# Minibinder substitutions against an AbiEi antitoxin

A proline following two glycines marks one edge of this site on the AbiEi antitoxin, a transcriptional regulator of a type IV toxin–antitoxin system from Dactylosporangium siamense. Beside that loop runs a helix bearing small hydrophobic side chains and several acidic ones.

Target sequence: MQMSSVEVLARLATEIAEDQWGLVTRAQALAAGAPRATFARLVAAGALVRVAHGVYRVAGGPDAGHLDLRAAWLQLDPLTPAWQRVQSDRVAVVSHRSAAELYGLGDLIADIHEFAVPVRTQTRRQDVKLYLRQVPPEDRDLVGGLPVTRAHRIVADLLDGYEDGSAVTTIAVEAVRRGLTTVDKIAESVAPLARRYQADDGPALANQLLGDVA

Starting binder, 68 residues: QRYNFFYYFFFYRAEFLAERGDGKELDELFQIFQRRAEHNPRFQYYYRRHREEFERIRELYERYRRRR

Structure prediction before any mutation:
């Protein structure tokens, strides 16, 4: 006796989507035992709504926000559940403008989805940019369940990418005032960039960036 | 909150099926809900707090079954 479409949908909702912002990848669904034909019928019926290639939202769930970003993040390792990925030292971490947007910091527009990855990773999406770099645990956090660089690292990453200085200042000031980071943490994070920005050291660059807050 | 997602999913799906008159699928959904309630004390807590919504959907289901 094969599971009905209703039973398959309910299992995907409770065993996967509930812990993944209402999202299920096709890879995850098939690995969990959903028959291919049943999955296709659920999509055709609108019970699973395509958000991105291979990523679907379970209809009726609340909107967690940032669904395009979450879908892009899932696509980088579509088989592995989000709860397992966030425990891994190989997890992709939301970075740069995407991280600023996820925190609600500053005014930069995140037109693309940006991730730091610790190993060379490929993507076919032109609206996804991957940076090959390590983000150690002290430089990352979870926001809405997504791994994201902490605010001091956002500041450093944006400066490293030659982002507009006044835009980065806005982000840094807001982050300090909201208690997301400190001037000292920013100074530590930007220290490698001091010479590039014609500052004597990290604290000098942080002062250049933050002014009287620094 | 993980139980919050299941409530939205269940109510949305149950209402959709009841309004369409898909009694077989609705019966299956209620059975799945009942099994989850039997094995999850926190779910029973949410059931008690949302009892009127569950009874409203059950009433819709009974009405559609009788419309023949």

The binder's first helix lay against the target's helix and loop, while its second met the target from Ser4 to Thr14. All structures and outcomes here were computed by a prediction model, and none was measured. Each design made two binder substitutions in the running best, initially the starting sequence, and was compared with it.

## Glutamate 28 to leucine, isoleucine 32 to lysine

Binder Glu28 hydrogen-bonded to target Ser4, and Ile32 rested on the target's Val6, Glu7 and Ala10. The model judged this design far less likely to bind and could not place it reliably. Losing a hydrogen bond or putting charge on a largely hydrophobic patch could explain that.

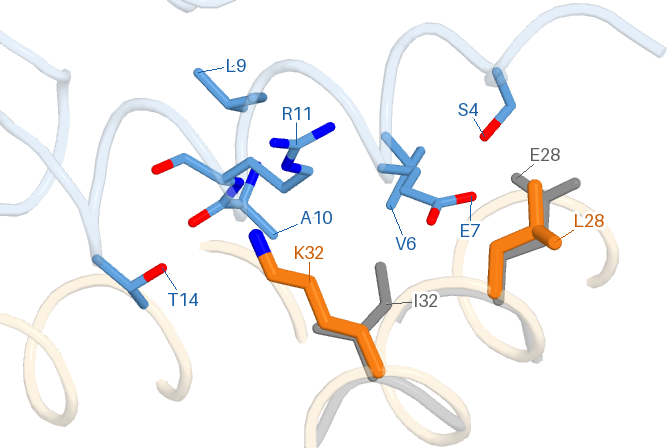
Leucine 28 and lysine 32, overlaid on the earlier pose near target Ser4, Val6 and Ala10, with old side chains gray, new ones orange and target residues blue. Dashes in these pictures mark polar contacts in a single prediction; the description keeps to bonds found in a majority of the models.

## Tyrosine 8 to tryptophan, arginine 13 to serine

In the first helix, Tyr8 touched target Pro62 and Arg13 touched target Leu9. Binding became less likely, by the model, and the pose was uncertain. Tryptophan may have crowded the loop, or serine may have been too short to cover the leucine.

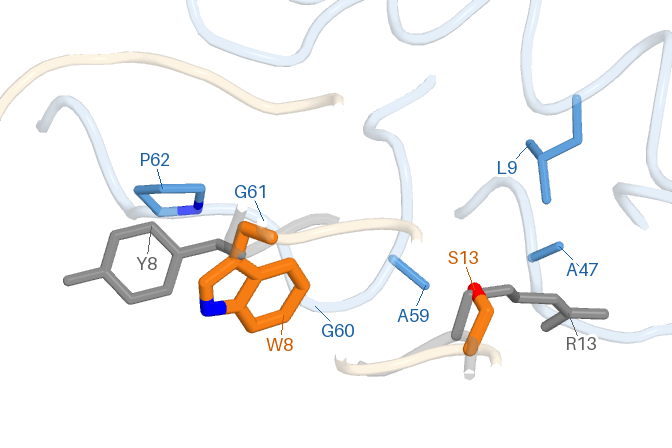
Tyrosine 8 to tryptophan and arginine 13 to serine, with target Leu9 and Pro62.

## Phenylalanine 9 to valine, arginine 36 to glutamine

Binder Phe9 sat among the target's Leu9, Ala10, Ala13 and Val58, while Arg36 leaned on target Thr14. The predicted chance of binding fell, and no dependable pose emerged. Valine probably underfilled the hydrophobic hollow, though removing a positive charge near target glutamates may also have mattered.

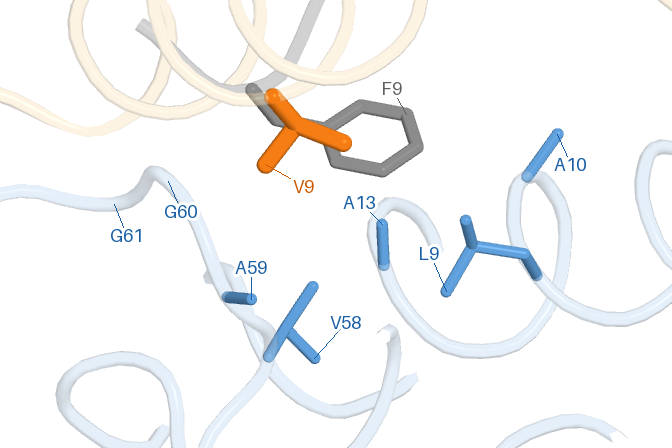
Phenylalanine 9 to valine, with target Leu9, Ala10, Ala13 and Val58.

## Arginine 2 to lysine, phenylalanine 5 to tryptophan

Binder Arg2 had no steady contact, whereas Phe5 spanned the target's Ala13, Ala17, Glu18, Gly22, Val58, Gly61 and Pro62. This design was less likely to bind, according to the model, which left its position unresolved. The larger ring may not have fitted between helix and loop.

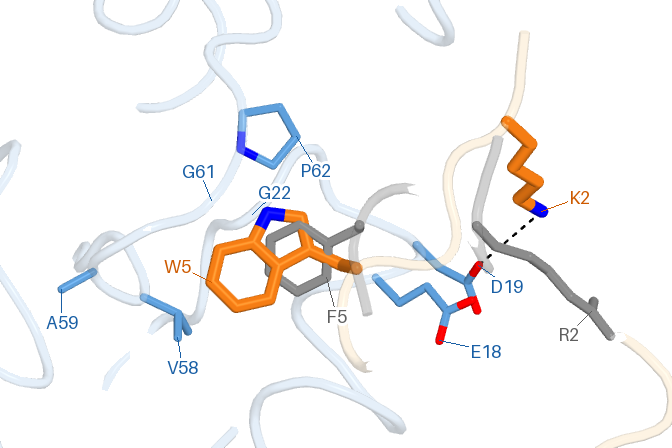
Arginine 2 to lysine and phenylalanine 5 to tryptophan, with target Glu18, Val58 and Pro62.

## Tyrosine 8 to serine, leucine 17 to tyrosine

Binder Tyr8 lay on target Pro62, and Leu17 made no lasting contact. By the model, the design was far more likely to bind, and it became the running best. Ser8 met target Gly61, and Tyr17 reached target Val6. Less bulk beside the loop, more cover over the valine, or both may have helped.

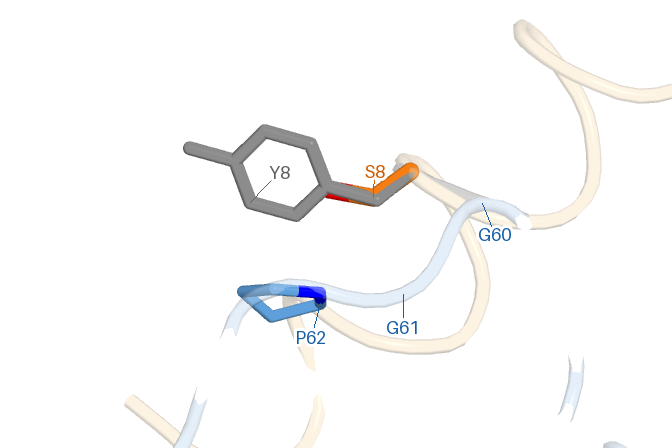
Tyrosine 8 to serine, with target Gly60, Gly61 and Pro62.

## Glutamate 25 to glutamine, glutamate 28 to aspartate

Both binder glutamates touched target Val6, and Glu28 also hydrogen-bonded to target Ser4. Conservative as they were, the substitutions made predicted binding far less likely. Both new residues still touched the valine, but the hydrogen bond disappeared, plausibly because aspartate is one carbon shorter.

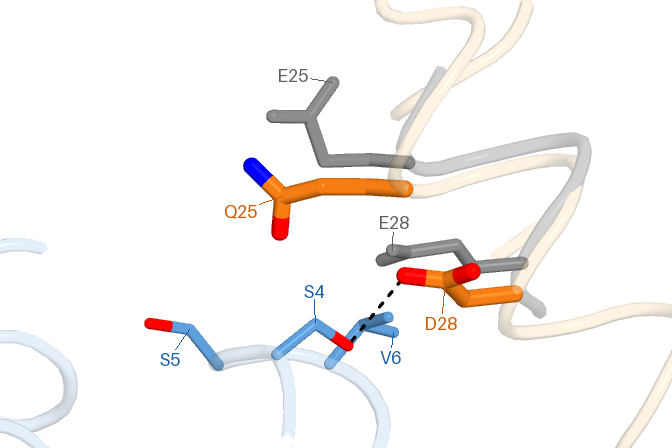
Glutamate 25 to glutamine and glutamate 28 to aspartate, with target Ser4 and Val6.

## Phenylalanine 6 to tyrosine, isoleucine 32 to valine

Binder Phe6 rested on target Thr14, and Ile32 covered the target's Val6, Glu7 and Ala10. The model rated the result far less likely to bind. Tyr6 added target Glu18, but Val32 retained only Glu7. Elsewhere, binder Arg42 formed a salt bridge with target Asp19, and Arg36 stopped packing on Thr14. The lost hydrophobic packing perhaps outweighed the gains.

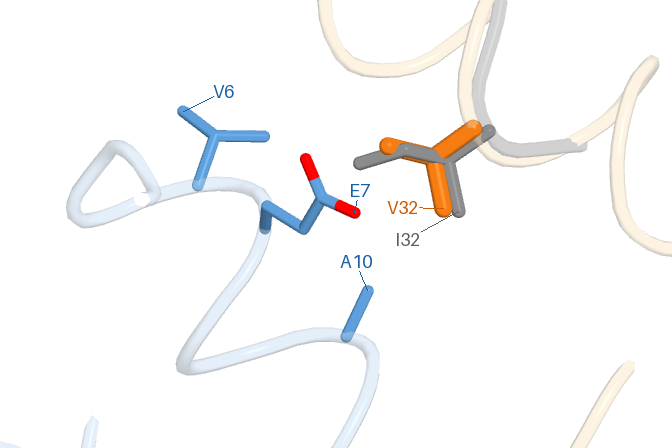
Isoleucine 32 to valine, with target Val6, Glu7 and Ala10.

## Tyrosine 3 to valine, phenylalanine 5 to asparagine

Binder Tyr3 only grazed target Glu18, while Phe5 filled the space between the target's helix and loop. Binding looked far less likely to the model, which found no convincing arrangement. Replacing so broadly engaged a ring with a small polar group was the likelier cause.

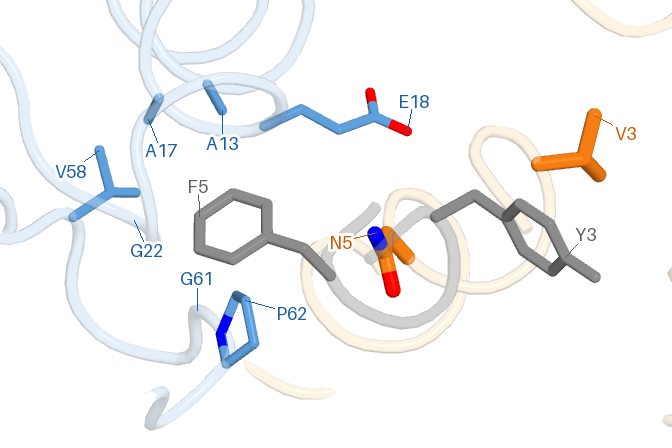
Tyrosine 3 to valine and phenylalanine 5 to asparagine, with target Ala13, Ala17, Val58 and Pro62.

## Phenylalanine 16 to arginine, arginine 36 to lysine

Binder Phe16 had no regular target partner. In the running best, Arg36 packed against and hydrogen-bonded to target Thr14 and formed a salt bridge with Glu18. The design came out far more likely to bind, by the model, and both substitutions were carried forward.

Lys36 kept the Thr14 contacts but paired with target Glu15, while binder Arg42 took up Glu18. Binder Phe6 also gained target Glu18, and Phe10 gained Thr14. Engaging both glutamates may have helped, though Arg16, despite making no steady contact, could have contributed.

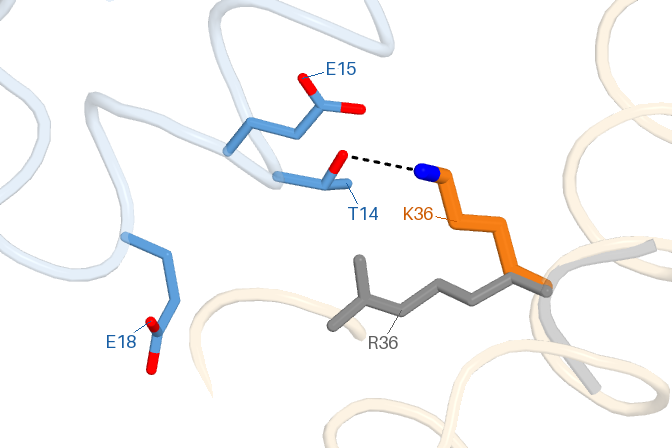
Arginine 36 to lysine, with target Thr14, Glu15 and Glu18.

## Arginine 2 to asparagine, leucine 60 to valine

Neither binder Arg2, near the chain's start, nor Leu60, in the fourth helix, touched the target consistently. The modelled likelihood of binding was essentially unchanged, and the running best stayed. The replacements made no steady contacts either, which probably explained the tolerance.

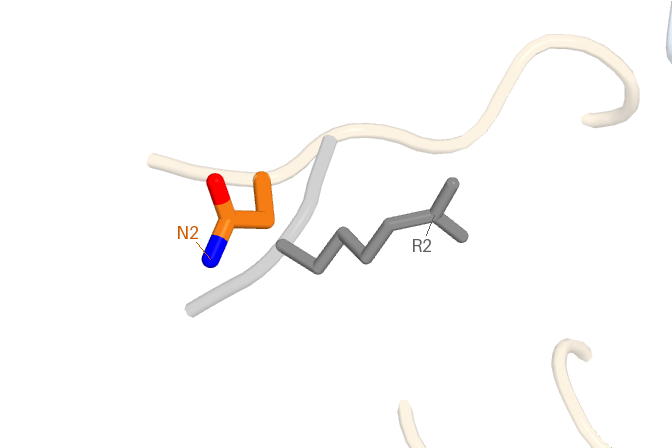
Arginine 2 to asparagine, with no target residue near enough to draw.

## Phenylalanine 9 to tryptophan, glutamate 25 to serine

Binder Phe9 occupied the hollow beside target Val58, and Glu25 lay against target Val6. The model considered this pair far less likely to bind. Trp9 kept the packing and added a backbone-to-backbone hydrogen bond with target Gly60, but Ser25 barely reached Val6. Binder Phe6 lost target Glu18, while Phe10 lost its packing on Thr14 and Lys36 its hydrogen bond there. The bigger ring may have shifted the binder.

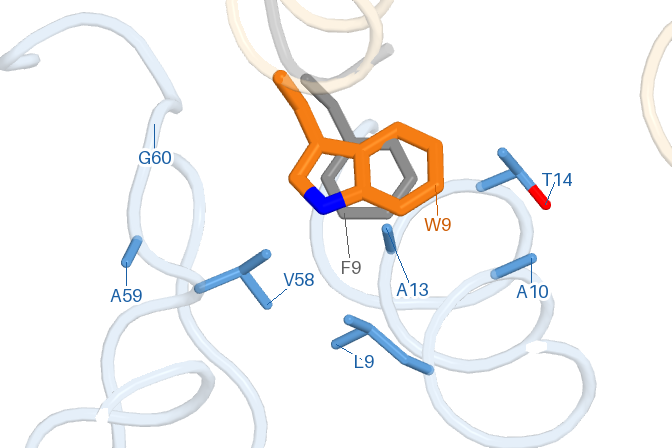
Phenylalanine 9 to tryptophan, with target Leu9, Ala13, Val58 and Gly60.

## Phenylalanine 5 to asparagine, lysine 36 to arginine

Binder Phe5 bridged the target's helix and loop, and Lys36 engaged target Thr14 and Glu15. Predicted binding was far less likely. Asn5 made backbone-mediated hydrogen bonds with target Ala17 and Glu18 but lost Ala13, Gly22, Val58 and Gly61. Arg36 kept the hydrogen bond and salt bridge without packing on Thr14, and binder Arg42 lost Glu18. Polar bonds apparently could not replace the ring's packing, though the return to arginine may have shared the cost.

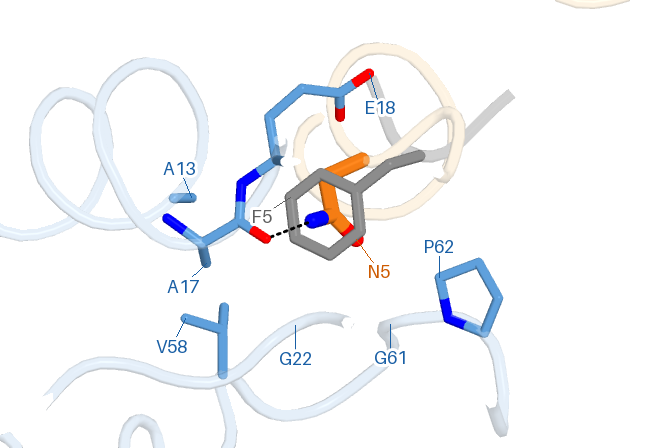
Phenylalanine 5 to asparagine, with target Ala17, Glu18, Val58 and Pro62.

## Tyrosine 12 to serine, arginine 20 to phenylalanine

Binder Tyr12 lay over target Ala59 and Gly60, while Arg20 had no stable contact. The design was less likely to bind, by the model. Ser12 only brushed the loop, and Phe20 found no partner. A flat ring probably suited this exposed stretch of backbone better.

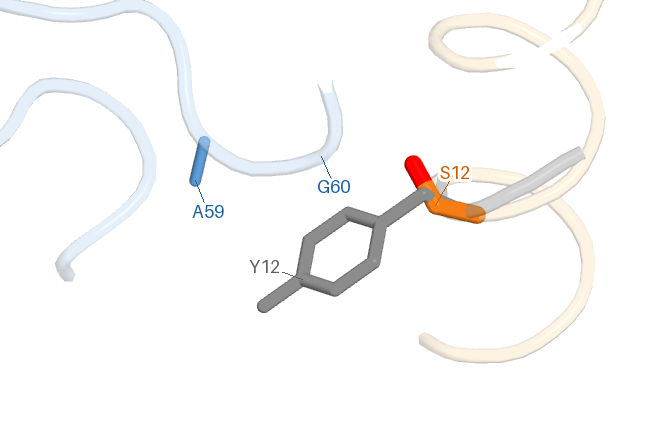
Tyrosine 12 to serine, with target Ala59 and Gly60.

## Phenylalanine 9 to leucine, tyrosine 46 to alanine

Binder Phe9 contacted the target's Leu9, Ala10, Ala13 and Val58, whereas Tyr46, in the third helix, contacted nothing steadily. In the model's view, binding became far less likely. Leu9 of the binder reached only target Val58, and binder Phe6, Phe10 and Ile32 each lost packing. Leucine seemed too small, although Ala46, still out of contact, might have loosened the binder's fold.

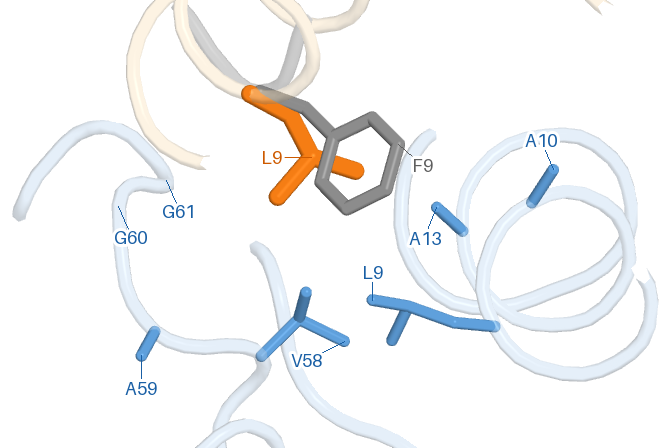
Phenylalanine 9 to leucine, with target Leu9, Ala10, Ala13 and Val58.

## Tyrosine 12 to glycine, tyrosine 17 to arginine

Binder Tyr12 covered target Ala59 and Gly60, and Tyr17 covered target Val6. The model made this design far less likely to bind and offered no trustworthy pose. Both aromatic contacts were presumably lost, and glycine may also have destabilized the binder's helix.

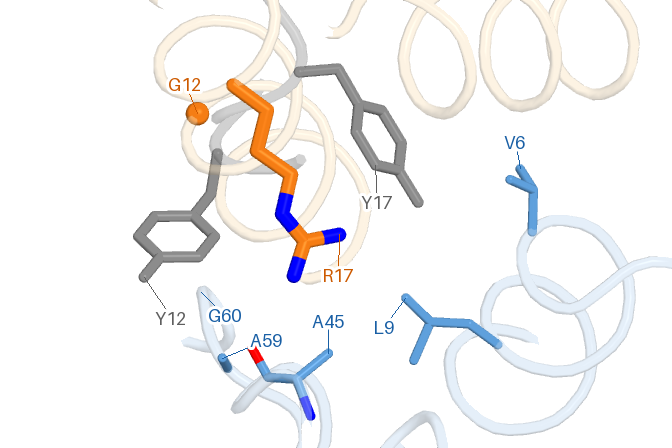
Glycine 12 and arginine 17, overlaid on the earlier pose near target Val6, Ala59 and Gly60.

## Glutamate 28 to phenylalanine, leucine 29 to valine

Both binder residues packed against target Val6. Glu28 also hydrogen-bonded to target Ser4, though it sat near the like-charged Glu7. Modelled binding became far less likely, with the placement uncertain. Removing any repulsion apparently did not make up for losing the hydrogen-bonding group and shortening the leucine.

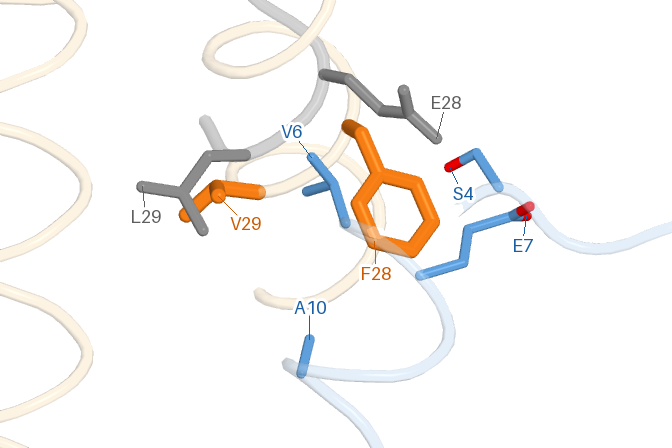
Glutamate 28 to phenylalanine and leucine 29 to valine, with target Ser4, Val6 and Glu7.

## The resulting binder and the target's preferences

The best design overall carried Ser8, Arg16, Tyr17 and Lys36. It was far more likely to bind than the start, by the model, and its interface was confidently predicted.

Its sequence: QRYNFFYSFFFYRAERYAERGDGKELDELFQIFQRKAEHNPRFQYYYRRHREEFERIRELYERYRRRR

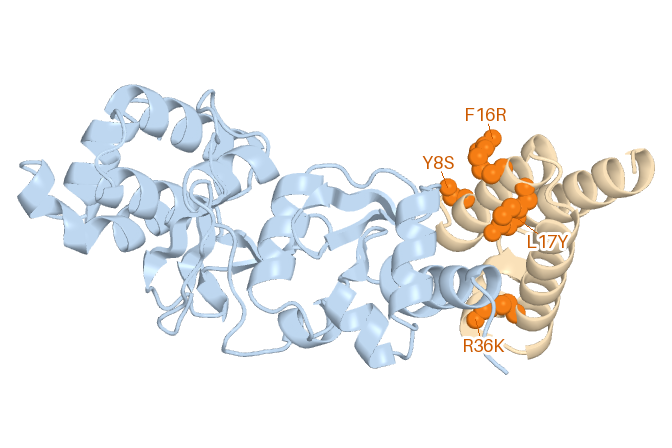
The whole final complex, target pale blue and binder pale orange, with side chains changed from the start as orange spheres.

Because substitutions came in pairs, each position's role remained an inference. The predictions favored phenylalanine at binder positions 5 and 9, between the target's helix and Val58, with tyrosine 12 over the loop and a small residue at 8. Around target Val6, they favored Tyr17, Leu29, Ile32 and full-length glutamates at 25 and 28, the latter reaching target Ser4. Along the acidic flank, the favored design paired binder Arg35, Lys36 and Arg42 with target Glu7, Glu15 and Glu18, respectively, while its Phe6 and Phe10 covered target Thr14.

The predictions argued against enlarging or shrinking the rings at binder positions 5 and 9, shortening the side chains around target Val6, and trading hydrophobic packing for extra hydrogen bonds.